Designing a minibinder against a fungal translational machinery component

The binder covers a surface made of an exposed strand edge, the extended stretch that follows it, and a neighbouring helical face that mixes hydrophobic and charged side chains. This surface belongs to a translational machinery component from Agaricomycetes, and the sequence shown may be just one domain of that protein. The binder, a 91-residue miniprotein, lays its first strand along the target's strand and its second helix across the adjacent face. Every structure and outcome here comes from computational prediction, not from measurement.

Target sequence: MDKSLSTRAEIYAVYVKSTRTNTITTLTRPNGNPVRTLTGGNLGFKGGNRSSYEAGYKCAVEIFKALEEEMKKTTEPKWQLYLNGFGQGREAIQKALMATEGQVVKPNLIRVTDKTPIKIGGTRAQKRKRR

Starting binder: EELRTVVITVEVPDENGEYVTYENKLTFTLDPEKAAETLKEAAERVKEKLKEYESLPPEVYRRMKDLMIFALEISASIIQKAVEEYHHHHH

A model of the two together, with the target as the first chain:
């Protein structure tokens, strides 16, 4: 009997919630248990700076480090990325993934999902356009 | 085979509170000799899919477009590294 079923990829998840007021990153194991949660506040950013690009970038770097450590514990690690919200942390994690800090985990990314709530009836209403 | 796939999804709640998922796959090879052609084909498929998605609500379209472009960037970056490593071992 083929044992390929026992060698299926173990899929980690990184959740990024980026709001106007904060960036929150969470790493979970394949079974769904959280490994690490980092926020702008956790990393020393105060007030409005918790949602800054810098705070988001630092969250991303640290969560990627945590993911790297977890991936060393598995044979064929994979991961998926969940994005929620359009705060500056969303762009920050994307940039960190493309930078040196993301090079180790990047090849193992298999899925990117946008989970940001959408108001179906409101999607035609244009938000105030940035100048 | 050295095929890799990045899946892009956007989850959208309907009026009943159920979720509709829009999904696309970008598939590419890490074979340095075929990688450029595969990326070119993936980019063309993204272009075709975006035309298909133009009929969706603008916010859904924008999100799908942004993520599909991001996935192409990821794929290109992975392939570029594989090409560089191949060149290093075969020079």
């Amino acid at each position: 009997m083929d044992k390929s079923l026992s060698t299926r990829a173990e899929i980690y998840a990184v959740y990024v919630k980026s709001t106007r007021t904060n960036t929150i990153t969470t790493l979970t194991r394949p079974n769904g248990n959280p490994v690490r949660t980092l926020t702008g506040g956790n990393l020393g950013f105060k007030g409005g700076n918790r949602s800054s690009y810098e705070a988001g970038y630092k969250c991303a770097v640290e969560i990627f480090k945590a993911l790297e450590e977890e991936m060393k514990k598995t044979t064929e690690p994979k991961w998926q990325l969940y994005l929620n919200g359009f705060g500056q942390g969303r762009e920050a994690i994307q940039k960190a993934l493309m930078a040196t800090e993301g090079q180790v985990v990047k090849p193992n990314l298999i899925r990117v999902t946008d989970k940001t709530p959408i108001k179906i009836g409101g999607t035609r209403a244009q938000k105030r356009k940035r100048r | 085979e050295e095929l890799r796939t990045v899946v892009i999804t956007v989850e959208v709640p309907d009026e009943n509170g159920e979720y509709v998922t829009y999904e696309n796959k970008l598939t590419f090879t890490l074979d340095p000799e075929k990688a450029a052609e595969t990326l070119k084909e993936a980019a063309e498929r993204v272009k075709e899919k975006l035309k298909e998605y133009e009929s969706l609500p603008p916010e859904v379209y924008r999100r799908m477009k942004d993520l599909m472009i991001f996935a192409l960037e990821i794929s290109a970056s992975i392939i570029q590294k594989a090409v560089e490593e191949y060149h290093h071992h075969h020079h």

Mutations are always in the binder. Each mutant is built on and compared with the parent, meaning the best design so far, which is initially the starting binder.

Mutant 1. E11→M with R63→A performs about as well as the parent in silico. On the first strand, M11 keeps the backbone hydrogen bond to the target's D114 and the contact with T113, but gives up the salt bridge to K115. On the second helix, R63 pairs with the target's D114, hydrogen bonds to the backbone of T116 and P117, and lies against F86, T116 and I118; alanine retains only a contact with D114. Meanwhile, the binder's E59, R62 and D66 pick up the target's I118, F86 and R90, respectively, which may offset the losses. The parent stays.

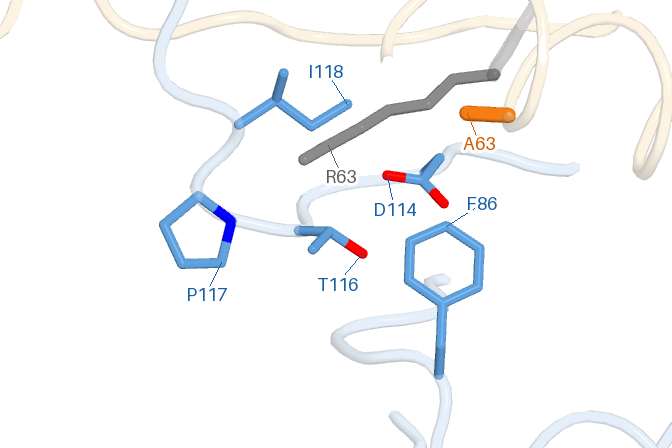
R63→A beside the target's F86, D114, T116, P117 and I118, with the old side chain in gray, the new one in orange and target residues in blue. Each close-up shows one of several predicted models, with close polar atoms joined by dashes; only those that persist from model to model count as bonds in the text.

Mutant 2. R63→Q with I78→Y underperforms in silico by a wide margin and is discarded. Q63 swaps the salt bridge to the target's D114 for a hydrogen bond and stays against F86 and I118. Farther along the helix, Y78 still touches the target's K106 and P107 and adds a hydrogen bond to the K106 backbone. These contacts do not explain the drop. Since alanine is tolerated at 63, the bulky tyrosine is the likelier cause, though neither mutation is tested alone.

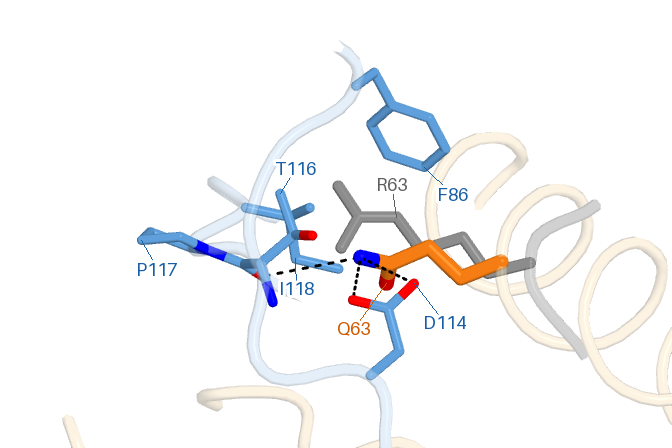
R63→Q with the target's F86, D114, T116, P117 and I118.

Mutant 3. I8→V with P13→L outperforms the parent in silico. Position 8 only grazes the target's V112 with either side chain. At the end of the first strand, P13 merely brushes the target's I118 and I120, whereas L13 forms backbone hydrogen bonds with both and rests against K119. Proline has no amide hydrogen to donate, so replacing it plausibly lets the strand pairing run farther. The binder's E11 loses its salt bridge to the target's K115, but the pair comes out ahead and becomes the new parent.

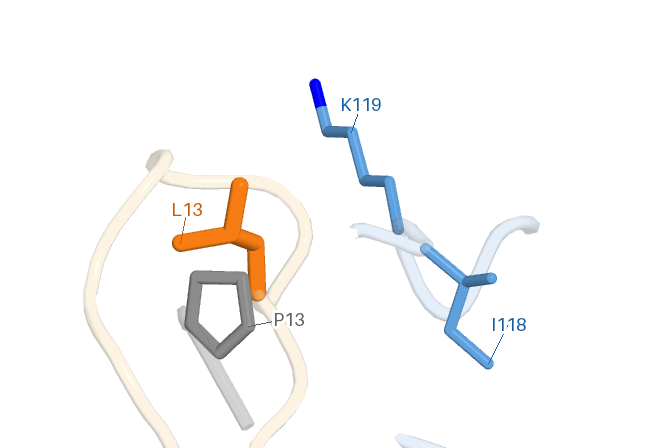
P13→L next to the target's I118 and K119.

Mutant 4. With E15→Q and E73→Q, performance in silico is essentially unchanged. In the loop after the first strand, Q15 trades faint contacts around the target's K119 and I120 for a closer one with A125. On the second helix, position 73 skims the target's M98 before and after. Neither glutamate has a salt bridge to the target to lose, which may be why neutralizing them matters little. The parent is kept.

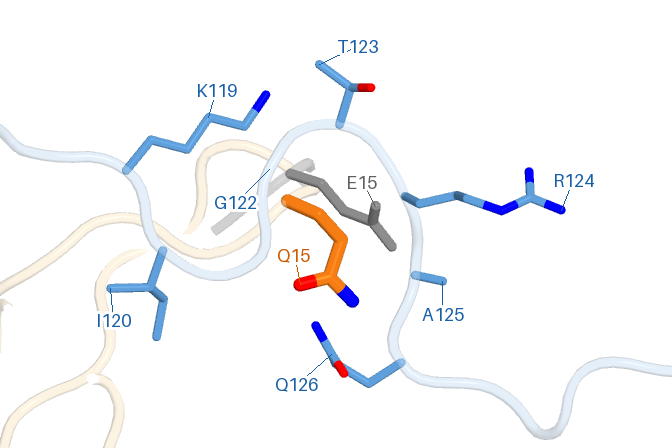
E15→Q alongside the target stretch from K119 to Q126, including A125.

Mutant 5. R4→V with D66→E outperforms in silico and takes over as parent. V4, early in the first strand, gives up the arginine's hydrogen bond to the backbone of the target's P107 and makes no lasting contact. On the second helix, D66 has no steady partner in the outgoing parent, but E66 forms a salt bridge with the target's R90 and a hydrogen bond with Q94. The extra methylene probably helps the carboxylate reach both, although the two mutations are not separated. The binder's E73 also settles against the target's M98, while I78 loses touch with K106.

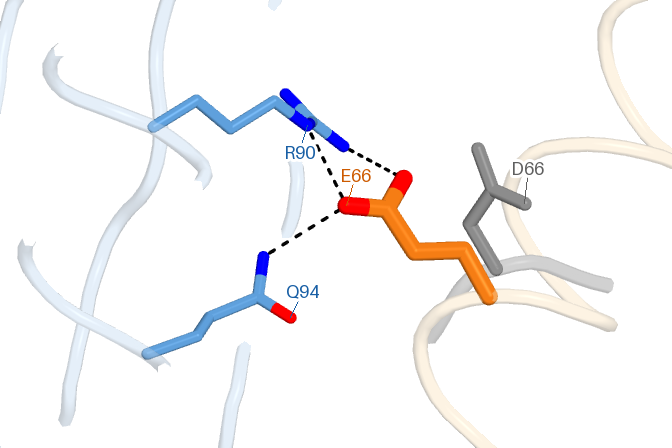
D66→E facing the target's R90 and Q94.

Mutant 6. V7→T with V8→I matches the parent in silico and is not carried forward. T7 keeps the backbone hydrogen bonds to the target's I110 and V112 and still leans on R111, while I8 is as marginal a neighbour of V112 as valine is. All these side chains are beta-branched and suit a strand, so the pairing presumably has little reason to change. The harmless return to isoleucine also points to P13→L as the useful part of mutant 3.

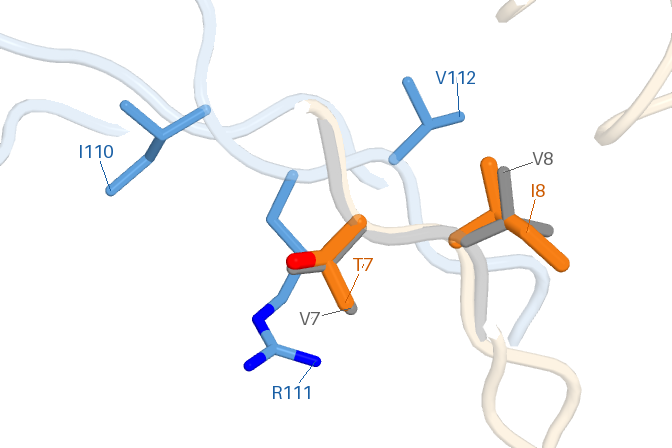
V7→T and V8→I across from the target's I110, R111 and V112.

Mutant 7. For T38→V with K81→E, the in silico result is a tie. Position 38, on the first helix, has no stable contact with the target in either form. The charge reversal at 81, late in the second helix, adds only glancing contacts with the target's Q103 and P107. Both sites seem too peripheral to matter much, and the parent stands.

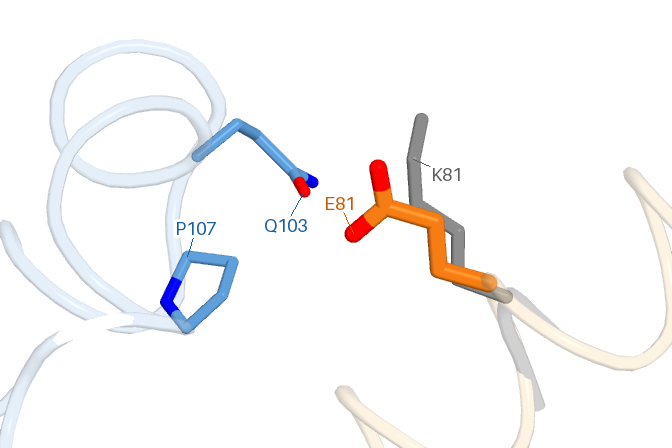
K81→E near the target's Q103 and P107.

Mutant 8. Combining V7→T with K81→E neither outperforms nor underperforms in silico. T7 again preserves the pairing with the target's I110 and V112 and the contact with R111. E81 now brushes the target's Q103 and K106, but the opposite charges form no steady salt bridge. Neither mutation is adopted.

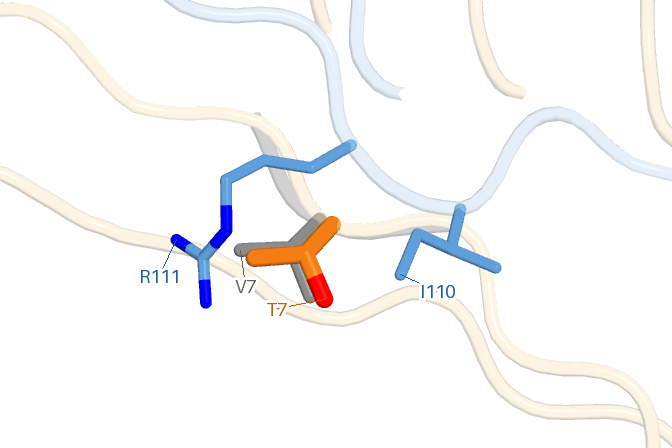
V7→T beside the target's I110 and R111.

Mutant 9. T9→N with V10→R underperforms badly in silico. In the middle of the first strand, N9 keeps its backbone bonds to the target's V112 and D114 but loses the threonine's hydrogen bond to R111. Where V10 hardly reaches the target's D114, R10 forms a salt bridge with it and presses on I118, while bringing positive charge close to R90. The binder shifts, its R63 loses the salt bridge to D114, and its E66 loses the hydrogen bond to Q94. The new arginine may be crowding an existing charge network, and asparagine's weaker preference for strands could add to the cost. The mutant is dropped.

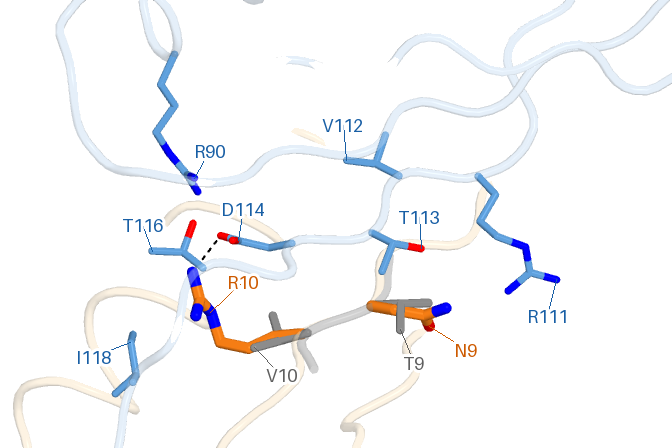
T9→N and V10→R among the target's R90, R111, V112, T113, D114 and I118.

Mutant 10. E11→Y with S77→T underperforms in silico, so the parent remains. Y11 keeps the same contact with the target's T113 and backbone bond to D114. On the second helix, T77 still hydrogen bonds to the target's K106 but no longer nestles against it as serine does. A beta-branched residue may fit this helical site less well, or the aromatic ring may be awkward at 11; the contacts do not settle which.

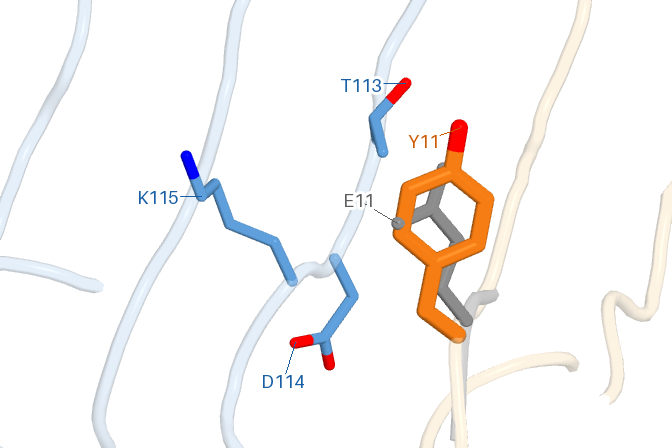
E11→Y with the target's T113, D114 and K115.

Mutant 11. V60→F with F70→T falls far short of the parent in silico and is set aside. Both sites are on the second helix, where F60 turns a faint contact with the target's I120 into a firmer one. The parent's F70 sits against the target's Q94, L97, M98 and V112, and threonine replaces all of that with a hydrogen bond to Q94. Leaving this largely hydrophobic patch unfilled is the most likely cause, though a cost from F60 cannot be excluded.

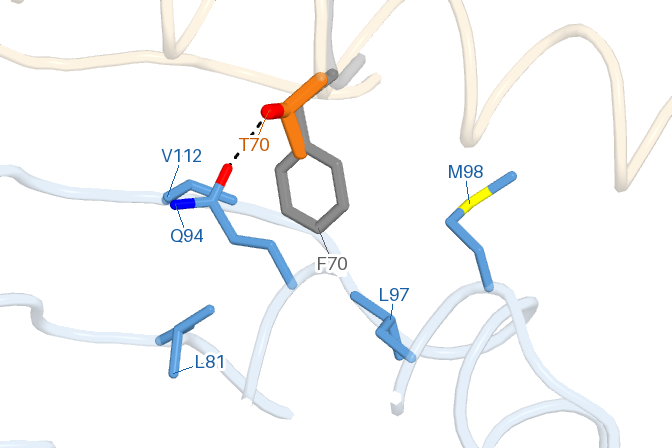
F70→T amid the target's L81, Q94, L97, M98 and V112.

Mutant 12. L13→K with E15→R comes out level in silico. K13 retains the backbone bonds to the target's I118 and I120 and the contact with K119, while R15 moves from grazing K119 to touching G122. That lysine can stand in for leucine supports the idea that position 13 needs a free backbone amide more than a particular side chain. The parent is unchanged.

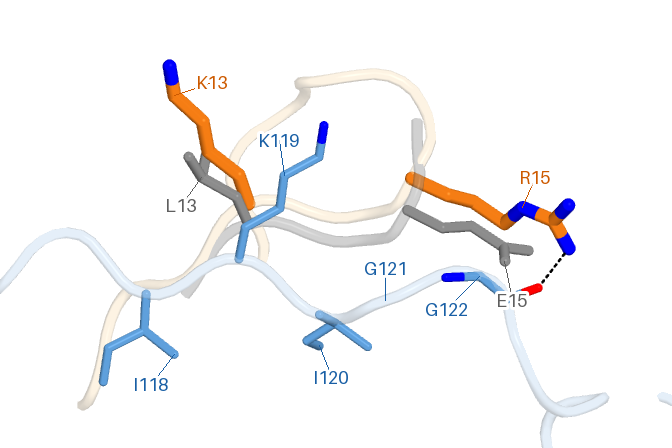
L13→K and E15→R along the target's I118, K119, I120, G121 and G122.

Mutant 13. V8→I with E66→N underperforms the parent in silico and is not kept. I8 still only skims the target's V112. N66 holds a hydrogen bond to the target's R90, but the salt bridge and the link to Q94 are gone. Because V8→I is tolerated in mutant 6, the shorter, neutral side chain at 66 is the probable cause, consistent with glutamate supplying both charge and reach.

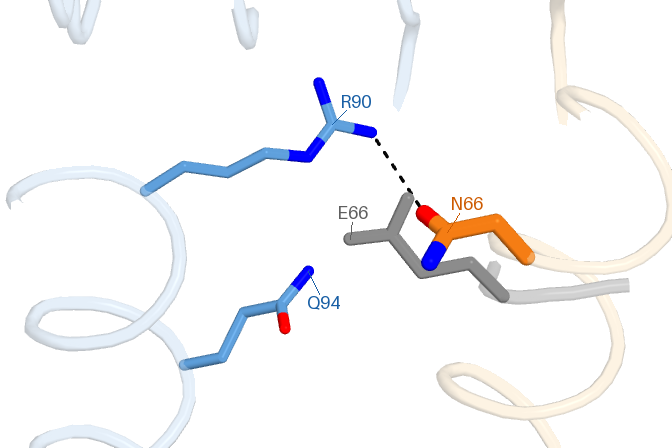
E66→N opposite the target's R90 and Q94.

Mutant 14. E15→H with E54→F makes no real difference in silico. H15 has only fleeting contact with the target's K119 and G121, much as glutamate does with K119. Position 54, on the first helix, engages the target with neither side chain, so the added ring apparently has nothing there to cover. The parent carries on.

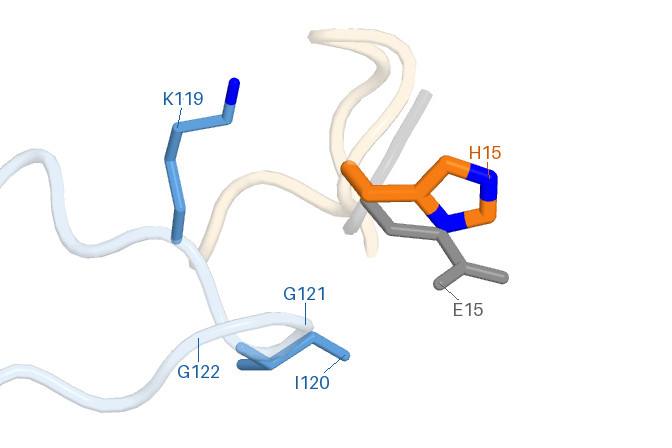
E15→H near the target's K119, I120, G121 and G122.

Mutant 15. T9→V with F70→Y performs on a par with the parent in silico and is not adopted. V9 keeps the strand pairing and rests against the target's R111 instead of hydrogen bonding to it, suggesting that this bond is dispensable. Y70 still covers the target's Q94, L97 and M98, losing V112 but gaining a hydrogen bond to the Q94 backbone. Set beside the threonine of mutant 11, this suggests that a large ring is what suits the patch.

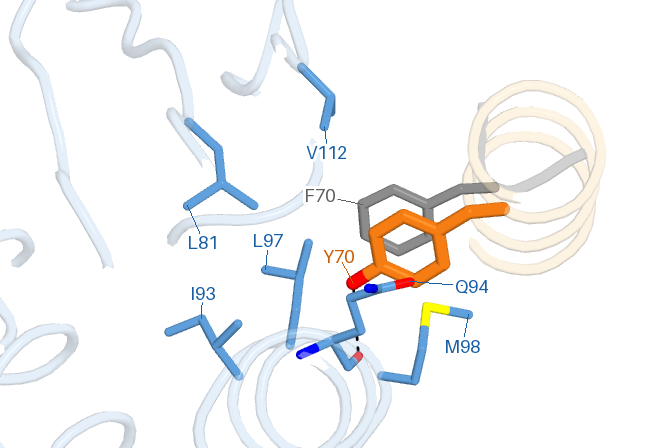
F70→Y surrounded by the target's L81, I93, Q94, L97, M98 and V112.

Mutant 16. E23→D with R62→W leaves in silico performance about where it is, and the parent is retained. On the binder's second strand, the shorter D23 still makes the salt bridge to the target's R111, so either acid appears to reach. Position 62, on the second helix, has no persistent target contact as arginine or tryptophan.

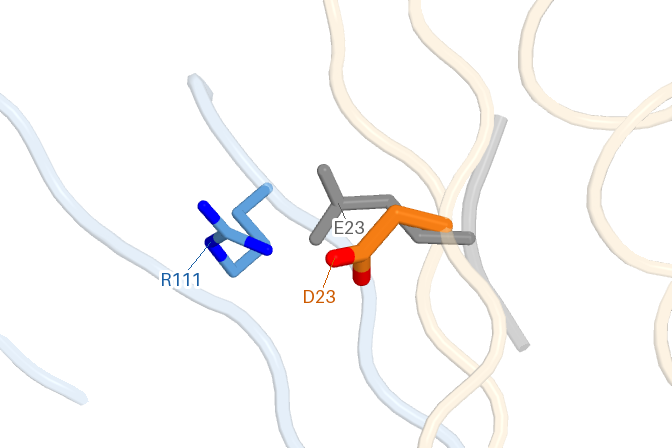
E23→D with the target's R111.

The best design overall is mutant 5, which carries R4→V, I8→V, P13→L and D66→E. It outperforms the starting binder in silico, and its interface is predicted with confidence.

Final binder: EELVTVVVTVEVLDENGEYVTYENKLTFTLDPEKAAETLKEAAERVKEKLKEYESLPPEVYRRMKELMIFALEISASIIQKAVEEYHHHHH

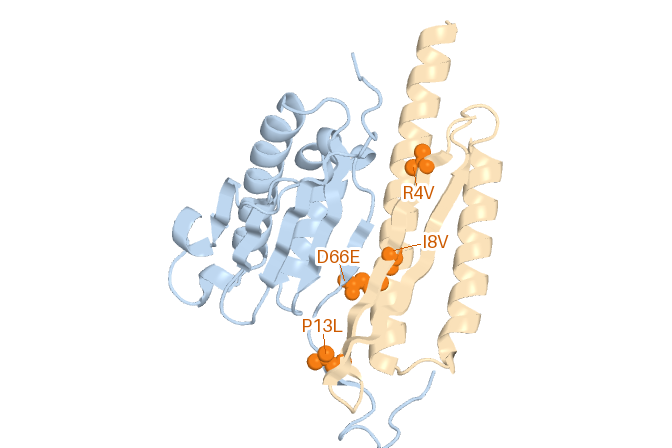
The final complex, with the target in pale blue, the binder in pale orange and side chains that differ from the start as orange spheres.

For this target, the predictions favor a binder strand that pairs through positions 7, 9, 11 and 13 with the target's I110, V112, D114, I118 and I120. Valine or threonine suits binder positions 7 and 9, and 13 does well with leucine or lysine rather than proline. An acid at 23 meets the target's R111. On the binder's helix, the models favor glutamate at 66 for the target's R90 and Q94, and an aromatic ring at 70 over L97 and M98, flanked by the hydrophobic L67 and I74. The binder's R63 pairs with the target's D114, though alanine is tolerated there. S77 and I78 are best left against the target's K106 and P107, while binder positions 15, 38, 54, 62 and 81 accept the changes tried.

The predictions argue against a small polar residue at 70, a neutral amide at 66, and arginine at 10 next to the target's R90. Asparagine at 9, tyrosine at 11 or 78, phenylalanine at 60, glutamine at 63 and threonine at 77 also deserve caution, although each appears only in an underperforming pair and its own share of the loss is unknown.